Biochemist: What surface does the binder cover? The target is 3-hydroxyisobutyryl-CoA hydrolase: MSLYGARWRHAGTRQCSTAFMTLSRMSPTSLKITHQQLEAGAALSLREVLVMEYRLSQACMRGHDFYEGVRAVLVDKDQSPRWSPPTLEEVTQQSVDQCFSSLGEKDLTF

The starting design is a 78-residue minibinder: SRAAMLEQLKRGLPFLFDEPESLEELIENLQGFFDFMLDTLREQAAATDDEDELREIRERIRRAQGFRRALERALAQQ

The two are predicted to dock like this:
Amino acid sequence: MSLYGARWRHAGTRQCSTAFMTLSRMSPTSLKITHQQLEAGAALSLREVLVMEYRLSQACMRGHDFYEGVRAVLVDKDQSPRWSPPTLEEVTQQSVDQCFSSLGEKDLTF
Amino acid sequence: SRAAMLEQLKRGLPFLFDEPESLEELIENLQGFFDFMLDTLREQAAATDDEDELREIRERIRRAQGFRRALERALAQQ
Repeated sequence: MSLYGARWRHAGTRQCSTAFMTLSRMSPTSLKITHQQLEAGAALSLREVLVMEYRLSQACMRGHDFYEGVRAVLVDKDQSPRWSPPTLEEVTQQSVDQCFSSLGEKDLTF
Repeated sequence: SRAAMLEQLKRGLPFLFDEPESLEELIENLQGFFDFMLDTLREQAAATDDEDELREIRERIRRAQGFRRALERALAQQ
């Protein structure tokens, strides 16, 4: 896809990460993803961090828990999100690693 | 444990735990994110001729539009 808007998408990616954490911070999957983000980011340059965060925003868009967080808190307001999976023990490392995988030609470029 | 991991993350990535100043600000930020998501999905749909990929992208667009409308209603109630 087009490279235009890549810089604008960097700003949107940061807003996405903040909103995602606000709404789904109790999600077992999001906690493990964010923990891995912290560990990986310690050794990354700014550009590499932005590439990583863009990948995470795209994984968020394909996942369940972000939308469930929005539903439970803002739409239905039942404050009872049903996370998938519901426990930390059920979150596989494979599913977490997949969120960090290259998007190929769709990856953020500069 | 979940609580321990959350505390560890708050120390390492504190900017992700800055709460919006109001519910209205949270909703407006999410509207911006859903608009960003919709723009991204529309670009991806325009870039592919894979029928399976197009079908998935269109389903994601419909879901995002539904949430966008629900956020408009939530904001109007503020």

Structural biologist: A largely helical face. The binder's first helix lies against target L31 and H35, its second runs from L74 across F66 to W8, and its third covers Y67 and V75. All structures and outcomes here are computed from modeled complexes, not measured.

Biochemist: Take binder F to W at position 33 and F to T at 34. Upgrade or downgrade?

Structural biologist: A large predicted downgrade. In the parent, our best design so far, both rings meet target F66, with F33 also against C16 and F34 against Y67. The mutant has no reliable placement. Enlarging one ring while removing its neighbor may spoil that fit.

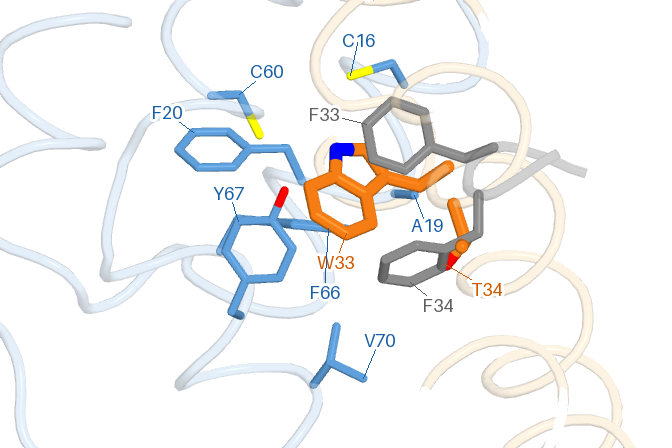
F to W at 33 and F to T at 34, overlaid on the parent's pose near target F66 and Y67, with old side chains gray, new ones orange and target residues blue. The close-ups each come from a single predicted structure, whose polar contacts are dashed; the text goes by what most predictions agree on, which may be fewer bonds.

Biochemist: Do L to A at 16 and R to N at both 60 and 63 strengthen or weaken the complex?

Structural biologist: They weaken it greatly in the prediction, leaving no trustworthy pose. Binder L16 touches target S17, and R63 lies on Y67. Shortening them may cost more than is gained by removing R60's like charge beside target R62.

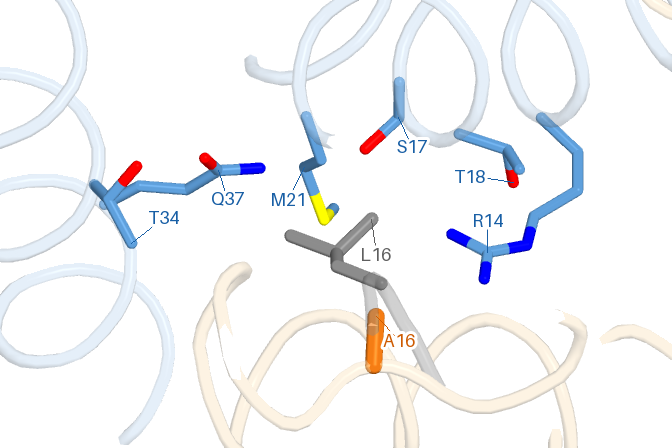
L to A at 16, near target S17 and M21.

Biochemist: I need to match the parent at least. Do L to N at 13, F to E at 15 and Q to I at 31 clear that bar?

Structural biologist: Yes, they are predicted to surpass it, making this the new parent. Binder N13 keeps the contact with target L38, while 15 and 31 make no lasting contact before or after. Binder R2 and M5 gain target L88, and L16 gains L38, so the benefit may be indirect.

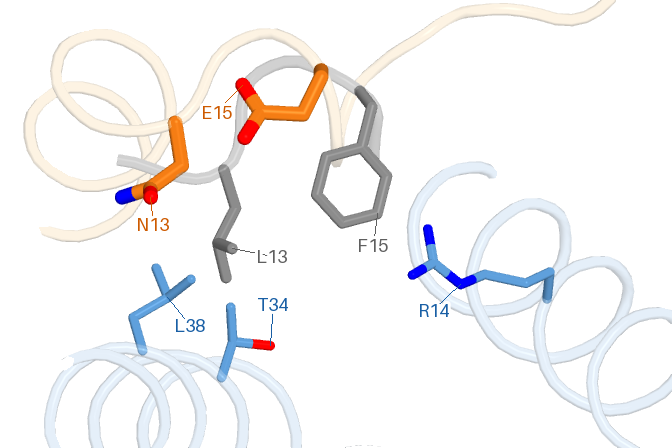
L to N at 13 and F to E at 15, near target R14, T34 and L38.

Biochemist: Is L to V at 30 with F to T at 33 an upgrade?

Structural biologist: Yes, a predicted upgrade, and both carry forward. Binder V30 keeps target L23 and trades A19 and F66 for L74. T33 keeps C16 and F66, exchanging M61 for A19. Smaller side chains may let the second helix settle better.

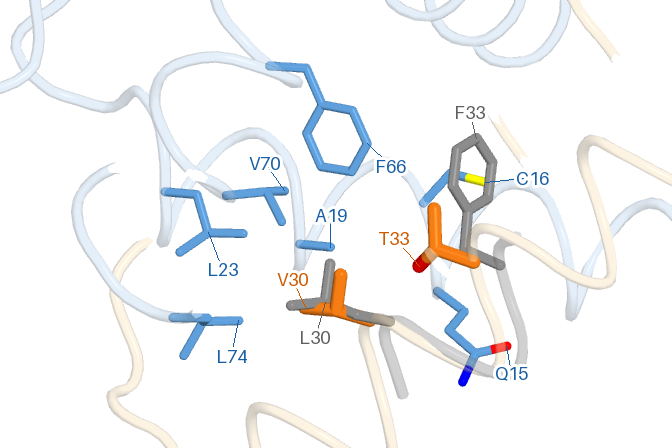
L to V at 30 and F to T at 33, among target C16, L23, F66 and L74.

Biochemist: Would F to V at 67 and A to I at 74 strengthen the grip?

Structural biologist: Yes, modeled binding strengthens, and this becomes the parent. On the third helix, V67 keeps target Y67 but releases V70. Where alanine only grazed target L74, the longer I74 rests on V75. Binder Q44 also gains a hydrogen bond to target R62. Neither swap can take sole credit.

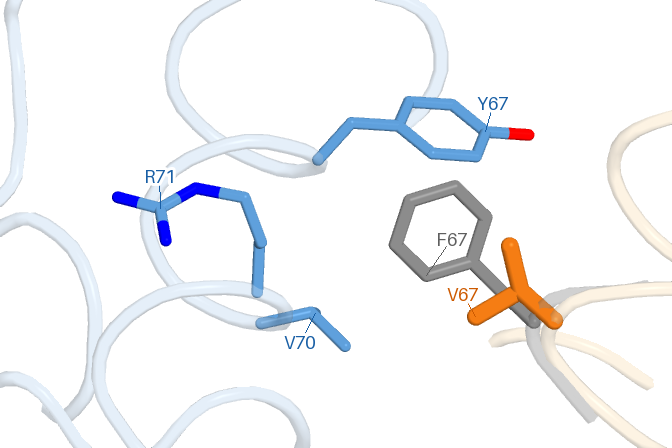
F to V at 67, beside target Y67, V70 and R71.

Biochemist: Is binding diminished by E to F at 19 and D to S at 39?

Structural biologist: No, predicted binding is about the same, and the parent stays. Binder loop residue 19 loses its salt bridge to target R25 but lays a ring against M21, T22 and R25, perhaps an even trade. Position 39 only brushes target W8 either way.

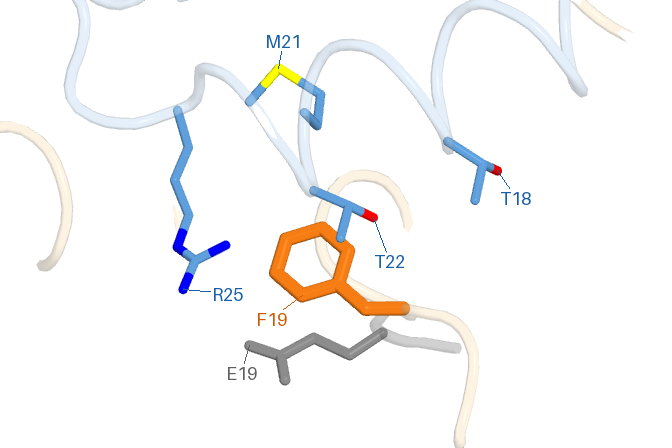
E to F at 19, near target M21, T22 and R25.

Biochemist: How about L to T at 6, E to K at 28 and M to Q at 37: upgrade or downgrade?

Structural biologist: A predicted downgrade. Binder L6 nestles against target R25, M26 and L31, whereas threonine hardly reaches the last two. Q37 keeps target M61 but loses R62, and 28 stays peripheral. Lost hydrophobic packing is a plausible cause.

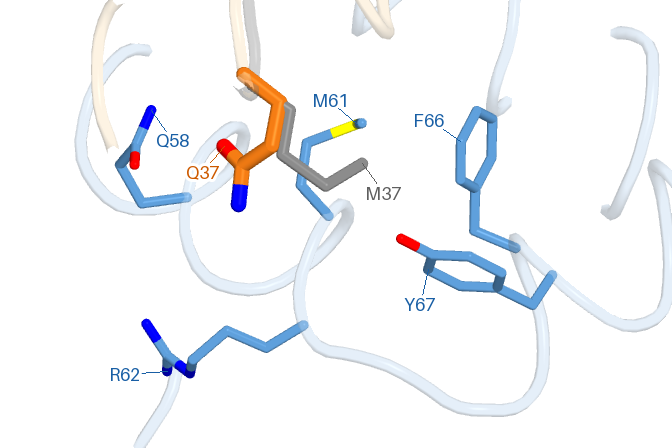
M to Q at 37, near target M61 and R62.

Biochemist: Do D to Y at 39 and R to F at 63 strengthen or weaken the complex?

Structural biologist: The modeled complex is far weaker, with no dependable pose. Binder D39 skims target W8 and R63 leans on Y67. Rigid rings may not fit there, but I can't say which matters.

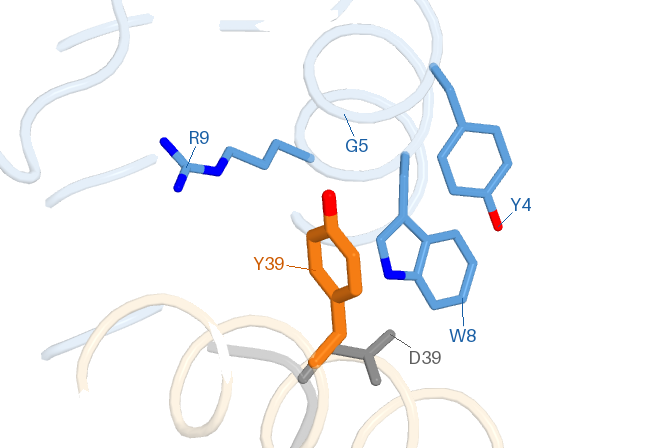
D to Y at 39, near target W8 and R9.

Biochemist: Does E to K at 28 with F to M at 34 at least equal the parent?

Structural biologist: No, it is predicted to fall far short. Binder K28 remains marginal and M34 still touches target F66 and Y67, though neighboring T33 loses F66. The contacts hardly explain so large a drop; perhaps those aromatics favor a ring as partner.

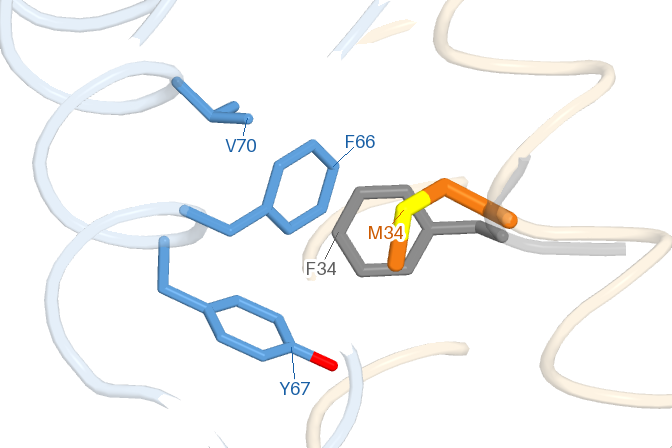
F to M at 34, beside target F66, Y67 and V70.

Biochemist: Is F to I at 34 with T to L at 40 an upgrade?

Structural biologist: No, a steep predicted downgrade. Binder I34 loses hold of target F66 and Y67. L40 touches target W8, Y54 and Q58, but lacks the hydroxyl that lets threonine hydrogen-bond to Q58 and R62. Either loss could matter.

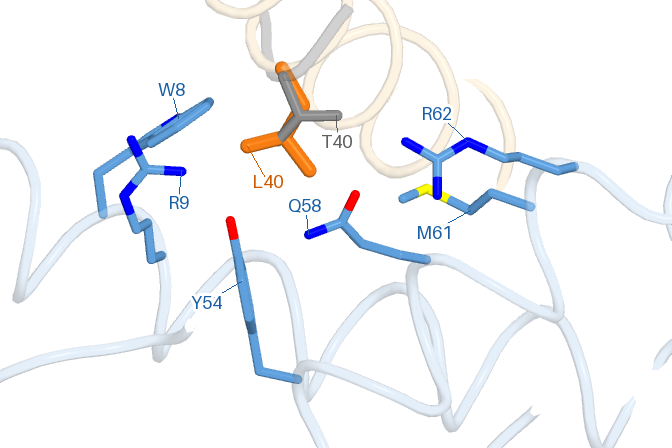
T to L at 40, among target W8, Y54, Q58 and R62.

Biochemist: Would N to M at 29 and R to K at 63 tighten the grip?

Structural biologist: No, predicted binding stays roughly level, so we keep the parent. Binder M29 lies on target Q15, T18 and A19, which asparagine only grazes, without evident net gain. K63 still meets target Y67, probably because it remains long and positive.

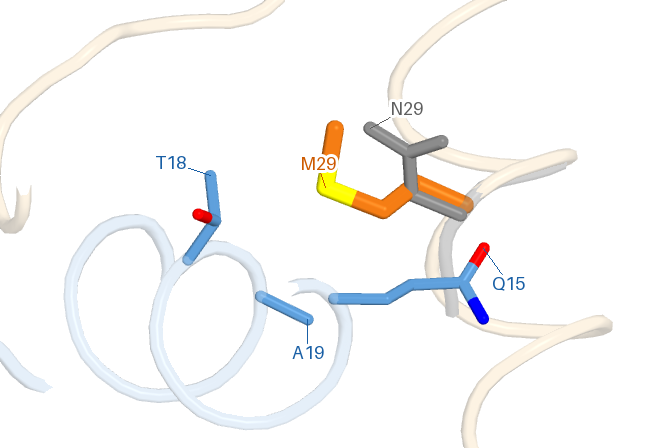
N to M at 29, near target Q15, T18 and A19.

Biochemist: Is binding diminished by M to S at 5 and F to L at 36?

Structural biologist: Yes, sharply, the model predicts. Binder M5 sits among target L31, K32, H35 and L88, and serine holds none of them. F36 spans target R9, G12, T13, Y54 and M61, while leucine keeps only G12 and M61. The binder shifts, and its R2 loses a hydrogen bond to the target's M26 backbone.

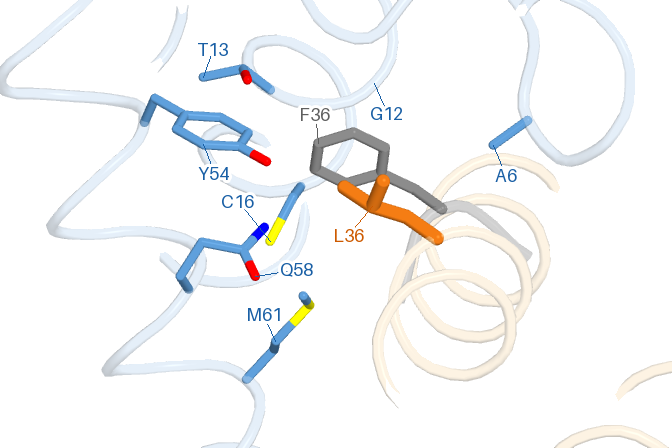
F to L at 36, near target G12, Y54 and M61.

Biochemist: Upgrade or downgrade for V to I at 30 with F to H at 36?

Structural biologist: A large predicted downgrade, with no convincing pose. Binder V30 meets target L23 and L74, and isoleucine may crowd them. Histidine is smaller and more polar than F36, so it may cover the patch around target G12 poorly.

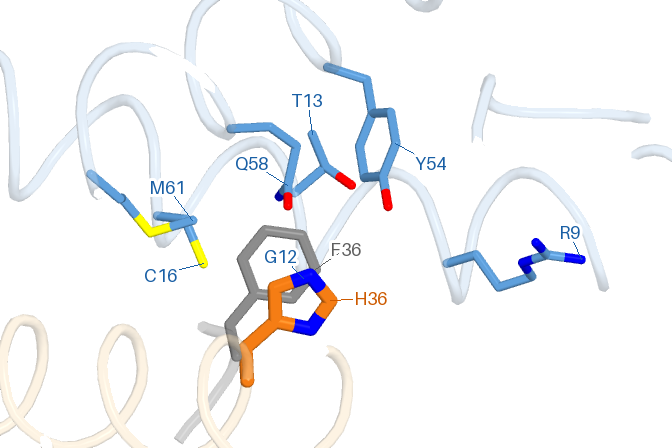
F to H at 36, near target G12, T13, Y54 and M61.

Biochemist: Do M to E at 5, T to D at 40 and V to M at 67 strengthen or weaken the complex?

Structural biologist: They are predicted to weaken it. Binder D40 trades threonine's hydrogen bonds for salt bridges to target R62 and K106, and M67 adds V70 and R71. But the pose moves, with E5 ending up at target L46, perhaps because a charge suits methionine's largely hydrophobic site poorly.

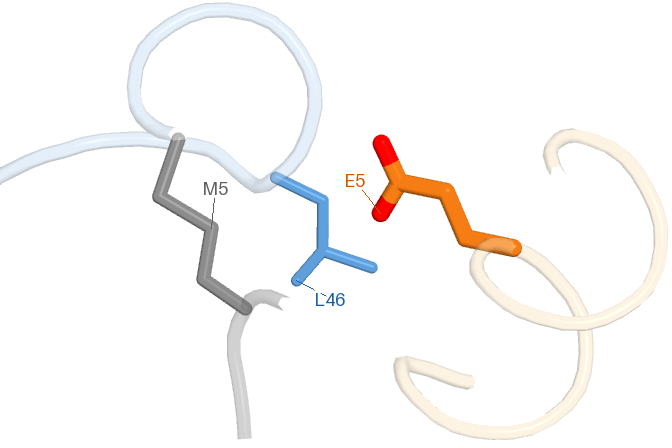
M to E at 5 near target L46, with the parent overlaid on the mutant's pose.

Biochemist: Do E to M at 19 and L to F at 71 meet the parent's standard?

Structural biologist: No, the prediction falls far below it, without a credible pose. Binder E19's salt bridge to target R25 was dispensable in the earlier mutant, so I suspect position 71, where a ring may overfill leucine's place against target V70 and L74.

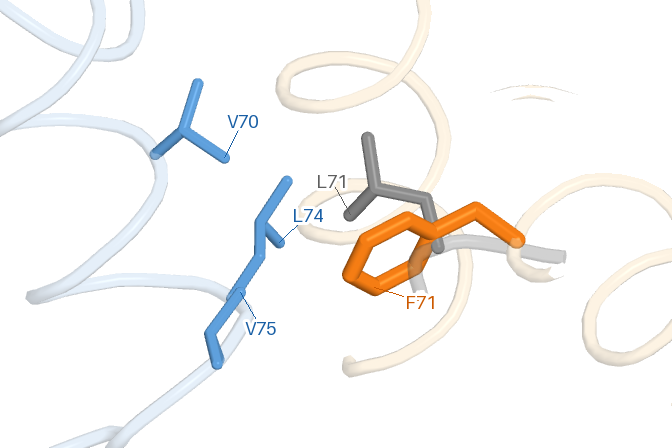
L to F at 71, overlaid on the parent's pose near target V70, L74 and V75.

Biochemist: Are M to E at 5, N to L at 13 and T to F at 33 an upgrade?

Structural biologist: No, a large predicted downgrade. Binder F33 meets target C16, M61 and F66 as threonine does, but L13 leaves L38 and E5 finds no stable partner. The pose shifts and binder R2 loses target M26, as in every mutant lacking M5.

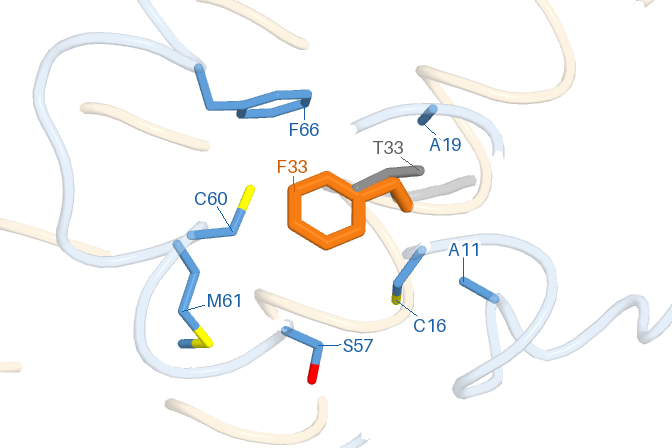
T to F at 33, among target C16, M61 and F66.

Biochemist: Which design is best overall?

Structural biologist: The parent carrying N13, E15, V30, I31, T33, V67 and I74, predicted to bind far better than the start: SRAAMLEQLKRGNPELFDEPESLEELIENVIGTFDFMLDTLREQAAATDDEDELREIRERIRRAQGVRRALERILAQQ

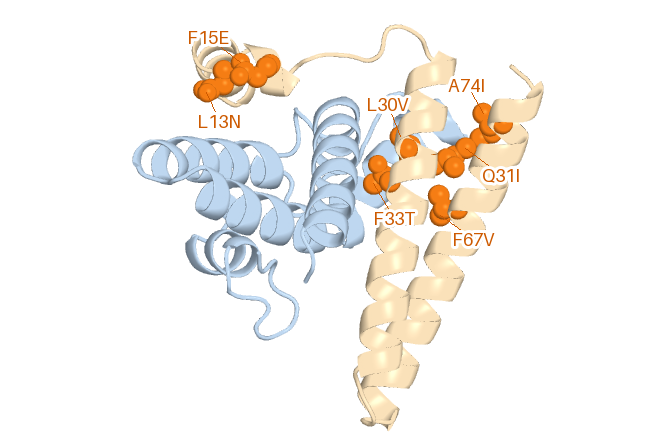
The final complex, with the target pale blue, the binder pale orange and side chains changed from the start as orange spheres.

Biochemist: What does this target want from a binder?

Structural biologist: The swaps came in groups, so single positions are inferences. The predictions favor hydrophobic M5 and L6 around target L31, with binder R2 bonding to the M26 backbone. On the second helix they favor F34 against target F66 and Y67, F36 over G12 and Y54, M37 on M61, compact V30 and T33, and T40 hydrogen-bonding to Q58 and R62. On the third, they favor a long positive residue at 63 and aliphatic V67, L71 and I74 along target Y67 to V75. They disfavor polar residues at 5, replacing the rings at 34 or 36, and adding rings at 63 or 71.